Substitutions in a minibinder against thioredoxin domain-containing protein 17

The target is thioredoxin domain-containing protein 17 from Endopterygota.

Target sequence: MVLRHHVEGFENFFEFMKNFKSNESIYILYTGKKLPNGKSWCPDCVEAEPFIEEGFKIAPTSAHLIEVEVGDRPYWKDLNCPFRANSVTKLKVLPTLAKWGTQKRLEGNQCLKLDLIEMLLADEDD

Starting binder sequence: QDEEDEDEERKRILLRLLIRWIRRRIRRARREARRRGDERSFRRFIRRNPSRWADLFEILLEDPEQ

Here is the predicted structure of the unmutated complex.
Amino acid sequence: MVLRHHVEGFENFFEFMKNFKSNESIYILYTGKKLPNGKSWCPDCVEAEPFIEEGFKIAPTSAHLIEVEVGDRPYWKDLNCPFRANSVTKLKVLPTLAKWGTQKRLEGNQCLKLDLIEMLLADEDD
Amino acid sequence: QDEEDEDEERKRILLRLLIRWIRRRIRRARREARRRGDERSFRRFIRRNPSRWADLFEILLEDPEQ
Repeated sequence: MVLRHHVEGFENFFEFMKNFKSNESIYILYTGKKLPNGKSWCPDCVEAEPFIEEGFKIAPTSAHLIEVEVGDRPYWKDLNCPFRANSVTKLKVLPTLAKWGTQKRLEGNQCLKLDLIEMLLADEDD
Repeated sequence: QDEEDEDEERKRILLRLLIRWIRRRIRRARREARRRGDERSFRRFIRRNPSRWADLFEILLEDPEQ
């Protein structure tokens, strides 16, 4: 069972990330903001949820999974969105599942493939 | 230009990772079959998985949102 965290917004995300050391195993799931019904406005994010949940069952208990709500749909669709512009996040699509501190990420429909999620998680010490 | 180079590098990294992950899966399946004396299970594994793995390569090579 991974250590789970939830953050909303660009500034809050980067402030939260200051709590981690460089040697920690950290995965970021970028999603659209959740609506009052508890589901994201992003249908691809909603579709990916069960695959991400299943995949992270094999993750080490020392790993962190940080779910980041980037914002509402108008915020995300603005090409000047900070998550799109920032040199570290550089998001193109939601959902994105990234291994923090690396170039390894799964984007969009790649997050629907349990094998790819397991592949990303198995990369710790090869 | 720089953004496109970064996307191509990320694709190359994921493709190498997928190849390595598949090789580990094959090695594990072979070891398990030998340990159990059940070589039919290994042949079934090899027969059933290539199309599944081909789909993974296809998805990694596509642009997002396709």

Every structure and every effect on binding described here is a computational prediction, and none has been measured.

For R10Y, R20K and R52K together, the model expects binding to fall sharply from that of the starting design, which serves as the baseline until a variant surpasses it. In the binder's first helix, Arg10 lies against target Gln103 and Arg105, and Arg20 forms salt bridges with target Asp123 and Asp126. In its second helix, Arg52 pairs with target Asp115. The variant cannot be placed reliably. Lysine keeps the charge but lacks arginine's broad hydrogen-bonding group, which may matter, although the tyrosine could equally be responsible.

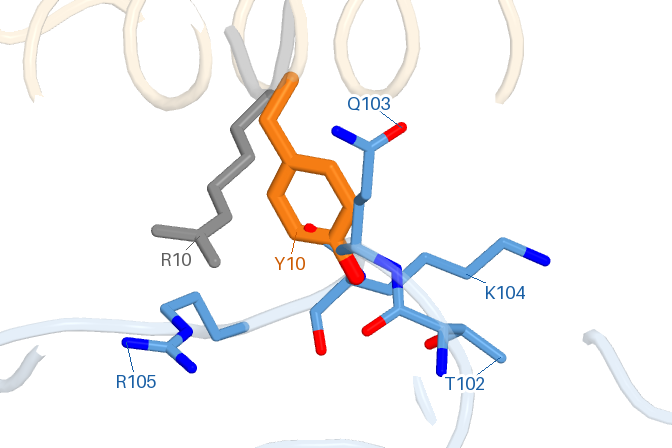
R10Y overlaid on the baseline pose, with the old side chain in gray, the new one in orange and target Thr102, Gln103, Lys104 and Arg105 in blue. These views use one predicted model apiece and draw its polar contacts as dashes; the description keeps to bonds found in a majority of the models.

If L14W, L56S and I59S are introduced, binding is predicted to weaken greatly. Binder Leu14 only grazes the target, whereas Leu56 and Ile59 on the second helix together cover target Gln110, Lys113, Asp115 and Leu116. No dependable pose emerges. The two serines plausibly remove needed nonpolar surface, and tryptophan may crowd the first helix.

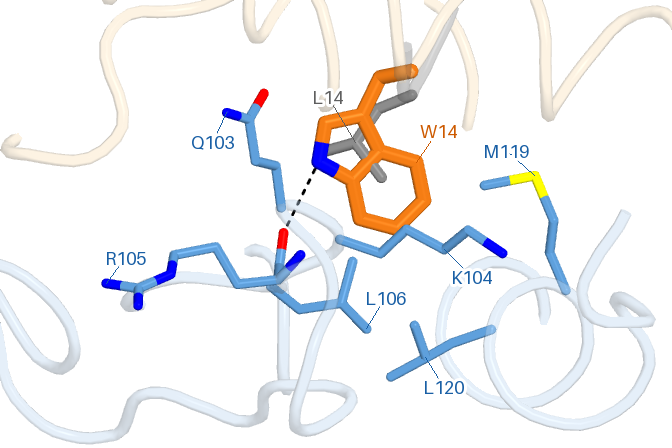
L14W with target Arg105, Leu106 and Met119.

Relative to the baseline, the combination of R10K, R52Y and E62D greatly lowers predicted affinity. Tyrosine cannot reproduce the salt bridge from binder Arg52 to target Asp115. The other substitutions keep their charges, at binder position 10 and at loop position 62, which brushes target Asn109. The variant's placement is uncertain, so the lost charge pair is only one candidate cause.

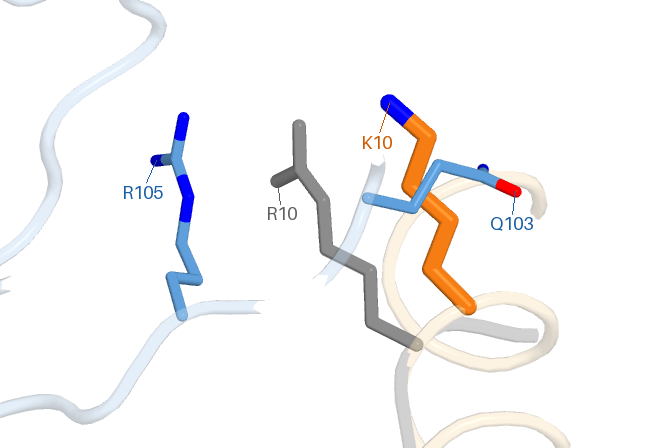
R10K overlaid on the baseline pose, with target Gln103 and Arg105.

For L14W with L56F, the model expects a steep drop in binding. Binder Leu14 sits near target Arg105, Leu106 and Met119, and binder Leu56 rests on target Lys113, Asp115 and Leu116. Both positions stay hydrophobic, yet no convincing complex forms, suggesting that at least one has little room for an aromatic ring.

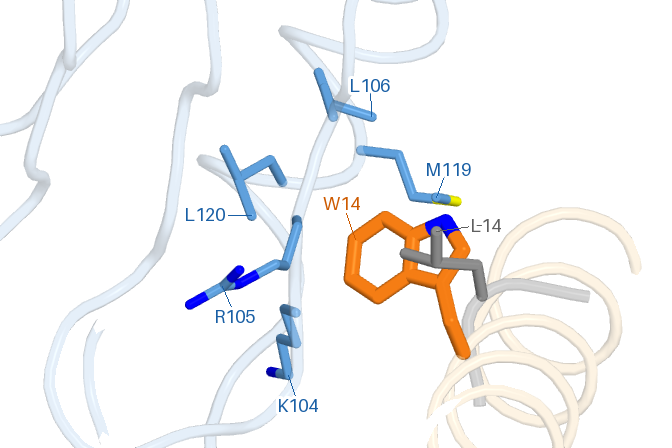
L14W with target Leu106, Met119 and Leu120.

If the binder receives L60F and E65D, its predicted binding becomes much weaker. On the second helix, Leu60 contacts target Gln110 and Leu116, while Phe60 retains only Leu116. Binder Ile59 also loses its backbone hydrogen bond to target Gln110, and the shorter Asp65 in the binder's tail gives up faint contacts with target Lys92 and Val93. The ring may disturb the seating of the helix, but its effect is not isolated.

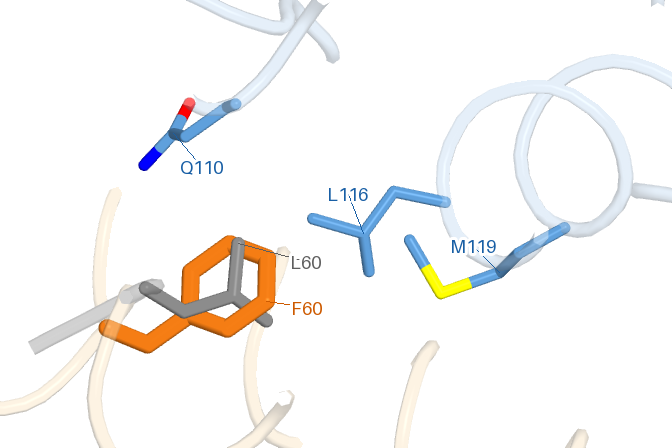
L60F with target Gln110, Leu116 and Met119.

Compared with the baseline, D7E with W21Y leaves predicted affinity about the same. On the first helix, Glu7 preserves the salt bridge to target Lys92 and adds packing against it. Binder Tyr21 covers target Asp115 and Met119 as tryptophan does, also reaches Glu118, and hydrogen-bonds to both acids. Further contacts appear, including a salt bridge from binder Arg25 to target Asp115, but they bring no clear benefit, and the variant is not kept.

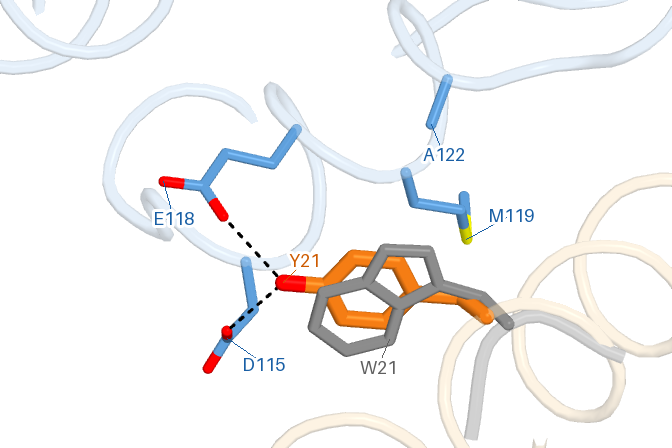
W21Y with target Asp115, Glu118 and Met119.

For R10N, L18N and W21M, the model expects binding to decline severely. Binder Leu18 and Trp21 both lie against target Met119 in the baseline, and binder Arg10 runs along target Gln103 and Arg105. The variant has no trustworthy pose. A polar residue at 18 and the loss of the ring at 21 may break up the hydrophobic cluster around the methionine.

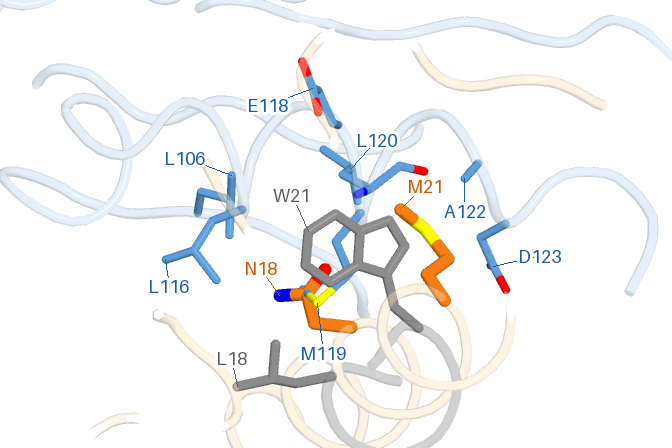
W21M and L18N overlaid on the baseline pose, with target Leu116, Met119 and Ala122.

If E3D and L60Q are made together, binding is expected to weaken markedly. Binder Glu3, near the start of the first helix, has no stable target contact, while binder Leu60 meets target Gln110 and Leu116. Placing a polar amide beside that target leucine is the likelier problem, although no reliable complex is available to show it.

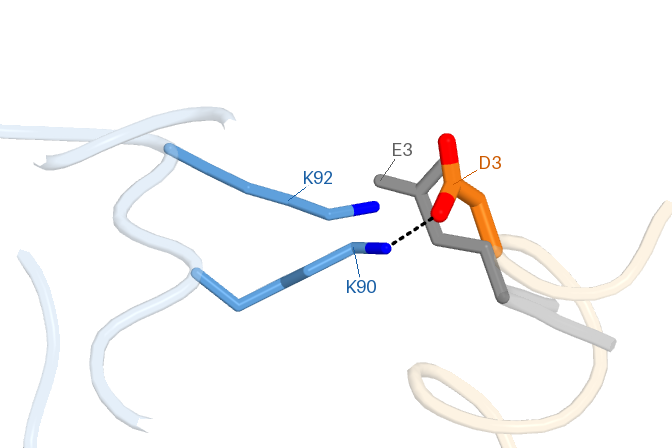
E3D with target Lys90 and Lys92.

Against the baseline, E6D, W21L and P64K lower predicted affinity by a wide margin. Binder Glu6 scarcely reaches target Lys90, but Trp21 covers target Asp115 and Met119, and Pro64 in the binder's tail rests on target Val93 and Glu107. The model finds no settled arrangement for the variant. Losing the broad indole surface or the rigid proline could each contribute.

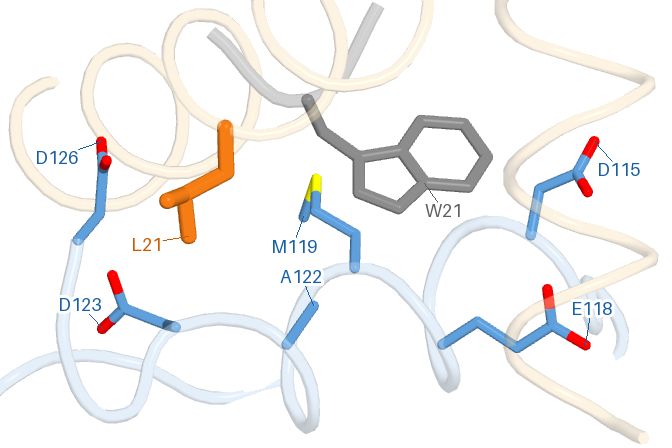
W21L overlaid on the baseline pose, with target Asp115, Glu118 and Met119.

For E6L, L60I and P64Q, the model expects binding to rise, and this variant becomes the baseline. Binder Gln64 keeps proline's contact with target Glu107, leaves Val93, and hydrogen-bonds to both the backbone and side chain of target Asn109, which binder Glu62 now also engages. Binder Leu6 only skims target Lys90 and Gln103, while binder Arg10 exchanges packing on Gln103 for a hydrogen bond. Binder Ile60 stays on target Leu116.

The polar network at target Asn109 is a plausible source of the gain, though the three substitutions are not separated. The contact from binder position 60 to target Gln110 and the backbone hydrogen bond from binder Ile59 disappear here just as in the L60F variant, so those losses alone do not explain that earlier result.

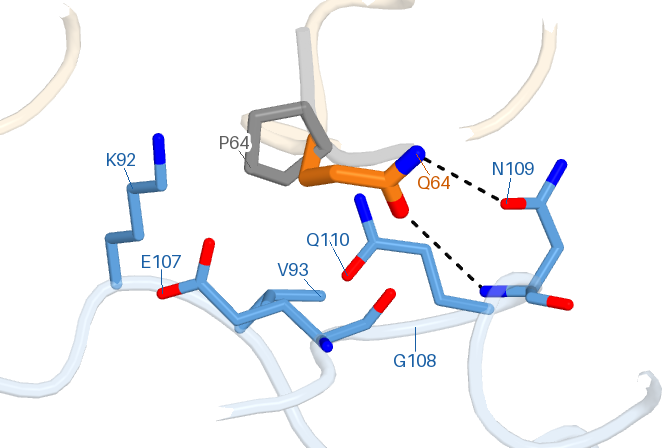
P64Q with target Val93, Glu107 and Asn109.

If R20E and I59L are introduced into this new baseline, binding is predicted to weaken greatly. Binder Arg20 pairs with target Asp123, and binder Ile59 fits against target Asn109, Gln110 and Lys113. The variant cannot be positioned with confidence. Glutamate would face the acidic end of the target, making repulsion a reasonable explanation, and leucine's different branching may add to the cost.

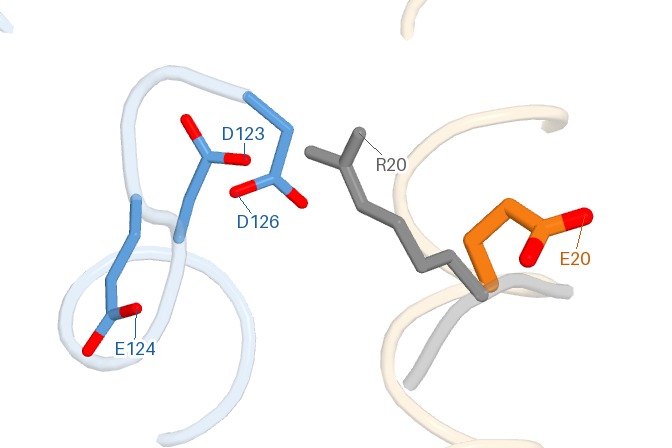
R20E overlaid on the baseline pose, with target Asp123, Glu124 and Asp126.

Relative to the baseline, L6Y, R10Y and W21Y sharply reduce predicted affinity. Binder Leu6 is peripheral, Arg10 hydrogen-bonds to target Gln103 and lies along Arg105, and binder Trp21 covers target Asp115 and Met119. No credible pose results. Because Tyr21 is tolerated alongside D7E, suspicion falls more on the rings at positions 6 and 10.

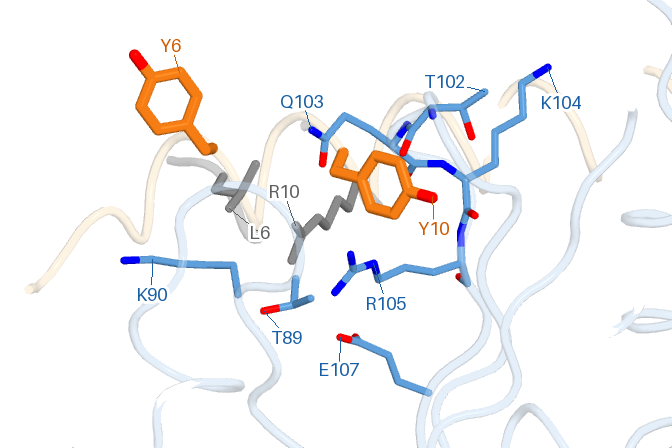
R10Y and L6Y overlaid on the baseline pose, with target Lys90, Gln103 and Arg105.

For L14Y with I59Y, the model expects a large loss of binding. Binder Leu14 now sits against target Leu106, and binder Ile59 against target Asn109, Gln110 and Lys113. The variant's contacts cannot be assigned. As in the L14W variants, bulky rings replace aliphatic side chains, which may keep the helices from lying close to the target.

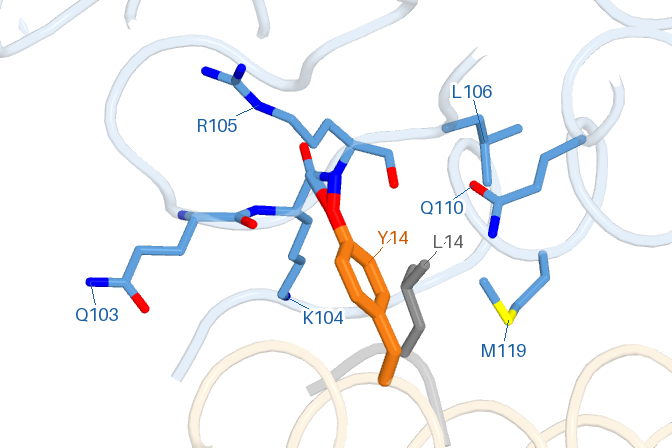
L14Y with target Arg105, Leu106 and Met119.

If R20P and I60L enter the binder, predicted binding becomes far weaker. Proline removes the salt bridge from binder Arg20 to target Asp123 and, lacking a backbone amide hydrogen, tends to disrupt a helix. I60L merely restores the starting residue beside target Leu116. Proline is therefore the more probable cause, though the complex is too uncertain to inspect.

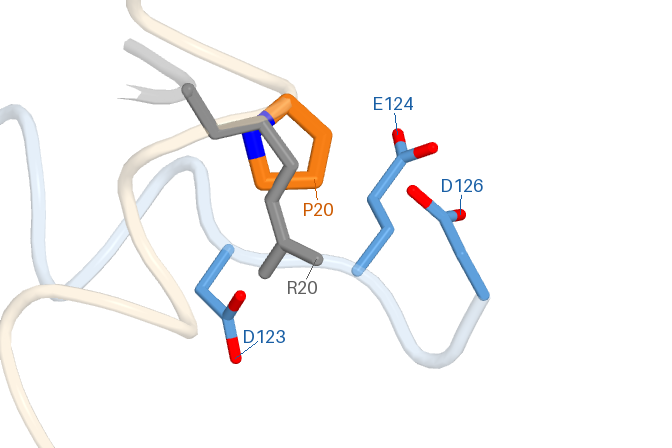
R20P overlaid on the baseline pose, with target Asp123, Glu124 and Asp126.

Compared with the baseline, R10K with I13L strongly lowers predicted affinity. Both binder residues meet target Gln103, Arg10 through a hydrogen bond and Ile13 through packing. Charge and hydrophobicity are conserved, yet the variant has no well-defined pose, which suggests that side-chain shape matters at one or both sites.

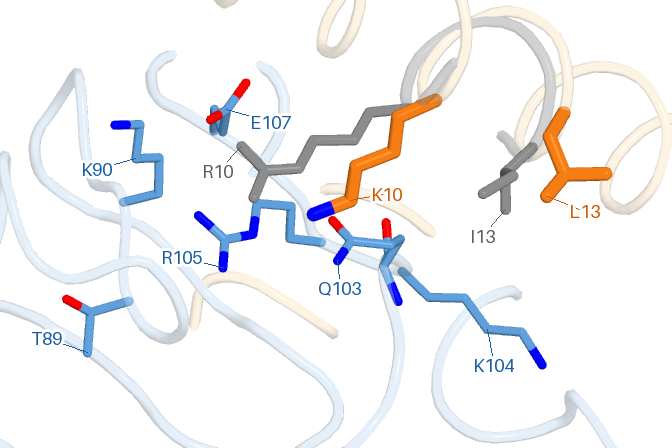
R10K and I13L overlaid on the baseline pose, with target Gln103, Lys104 and Arg105.

For E3D with D7T, the model expects binding to improve, and both substitutions join the baseline. The salt bridge to target Lys92 moves from binder position 7 to the previously unengaged position 3, where aspartate also makes a backbone hydrogen bond, and binder Thr7 hydrogen-bonds to the same lysine. Binder Leu6 settles onto target Lys90. Binder Arg10 trades its hydrogen bond with target Gln103 for one to the Lys90 backbone and a salt bridge with target Glu107.

The start of the first helix thus appears better anchored on this basic target loop. The presence of E3D here also supports L60Q as the liability in their earlier pairing, although the background differs.

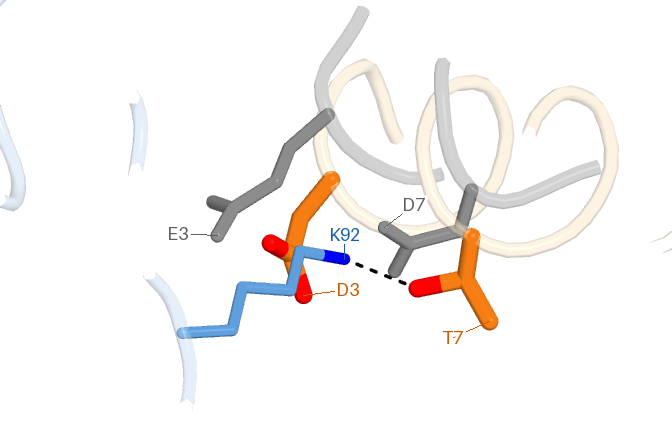
D7T and E3D with target Lys92.

If L18P and I59M are added, binding is predicted to fall steeply. Binder Leu18 contacts target Met119 from the middle of the first helix, where proline would probably both reduce packing and distort the backbone. Methionine puts a more flexible chain in place of binder Ile59, next to target Asn109, Gln110 and Lys113. The variant yields no reliable structure, and the two effects cannot be separated.

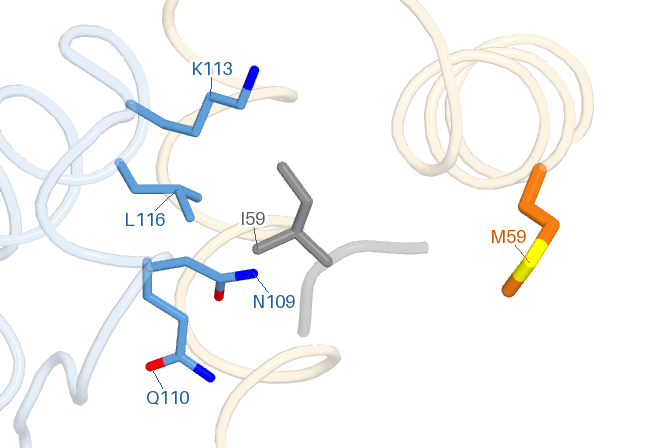
I59M overlaid on the baseline pose, with target Asn109, Gln110 and Lys113.

Against the baseline, R25K with R36Q keeps predicted affinity roughly level. Neither arginine, both on the first helix, has a persistent target contact. Binder Lys25 gains a salt bridge to target Glu118, which binder Trp21 now also touches, while Gln36 remains unengaged. Binder Leu6 loses its packing on target Lys90, possibly offsetting these gains, and the substitutions are not retained.

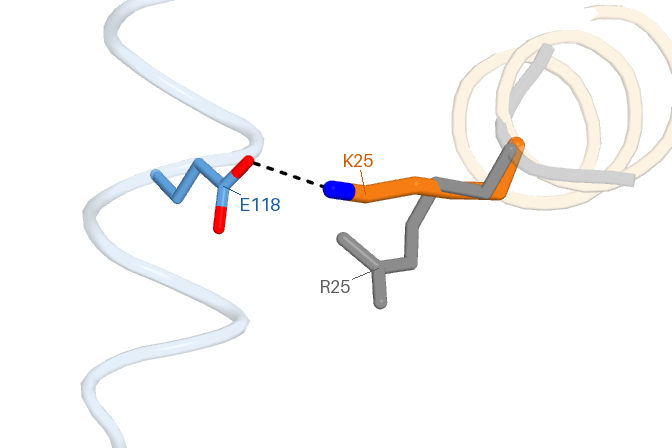
R25K with target Glu118.

For W21Y with W53Y, the model expects binding to fall. Binder Tyr21 again keeps tryptophan's packing and adds hydrogen bonds to target Asp115 and Glu118. On the second helix, Tyr53 grazes target Asp115, where Trp53 has no lasting contact. Elsewhere, binder Asp3 leaves target Lys92 for Lys90, and binder Arg10 shifts its hydrogen bond from the Lys90 backbone back to target Gln103. The altered hold on that loop may outweigh the new bonds, but the contacts do not explain how distant substitutions cause it.

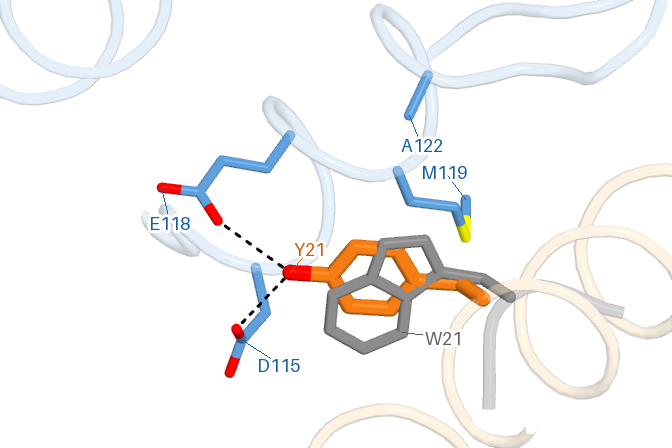
W21Y with target Asp115, Glu118, Met119 and Ala122.

The best design overall carries E3D, E6L, D7T, L60I and P64Q, and is predicted to bind better than the starting design, with a confidently modelled interface.

Final binder sequence: QDDEDLTEERKRILLRLLIRWIRRRIRRARREARRRGDERSFRRFIRRNPSRWADLFEIILEDQEQ

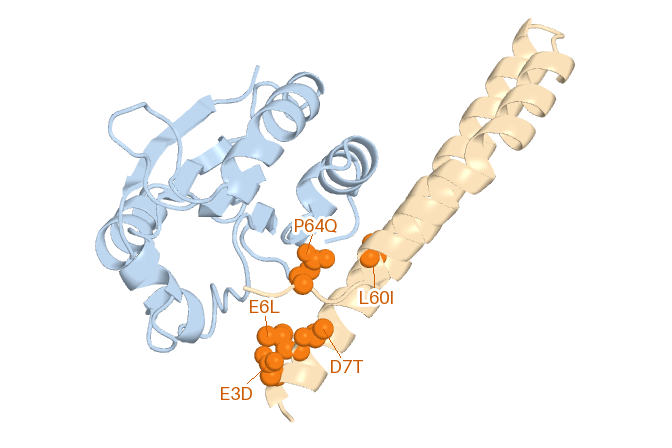
The final complex, with the target in pale blue, the binder in pale orange and side chains that differ from the start as orange spheres.

The predictions favor a hydrophobic center with polar anchors around it. Binder Leu14 meets target Leu106, binder Leu17, Leu18 and Trp21 surround target Met119, and binder Leu56, Ile59 and Ile60 cover the target surface from Asn109 to Leu116. Aliphatic side chains are favored at these positions except 21, where a ring appears preferable and tyrosine offers no evident advantage over tryptophan. Binder Arg16 and Arg20 supply positive charge to the acidic stretch at target Asp123 and Asp125, and binder Arg52 does so at target Asp115.

At the edges, the predictions favor a short acid at binder position 3 and threonine at 7 for target Lys92, leucine at 6 for target Lys90, and isoleucine at 13 for target Gln103. They also favor arginine at 10, linking target Lys90 and Glu107, and hydrogen-bonding side chains at 62 and 64 for target Asn109. They disfavor variants with aromatic or polar residues in the aliphatic center, proline within the first helix, an acid at 20, or replacements for Arg10, even lysine. Because every variant combines substitutions, these preferences are inferences, and added contacts do not by themselves imply stronger predicted binding.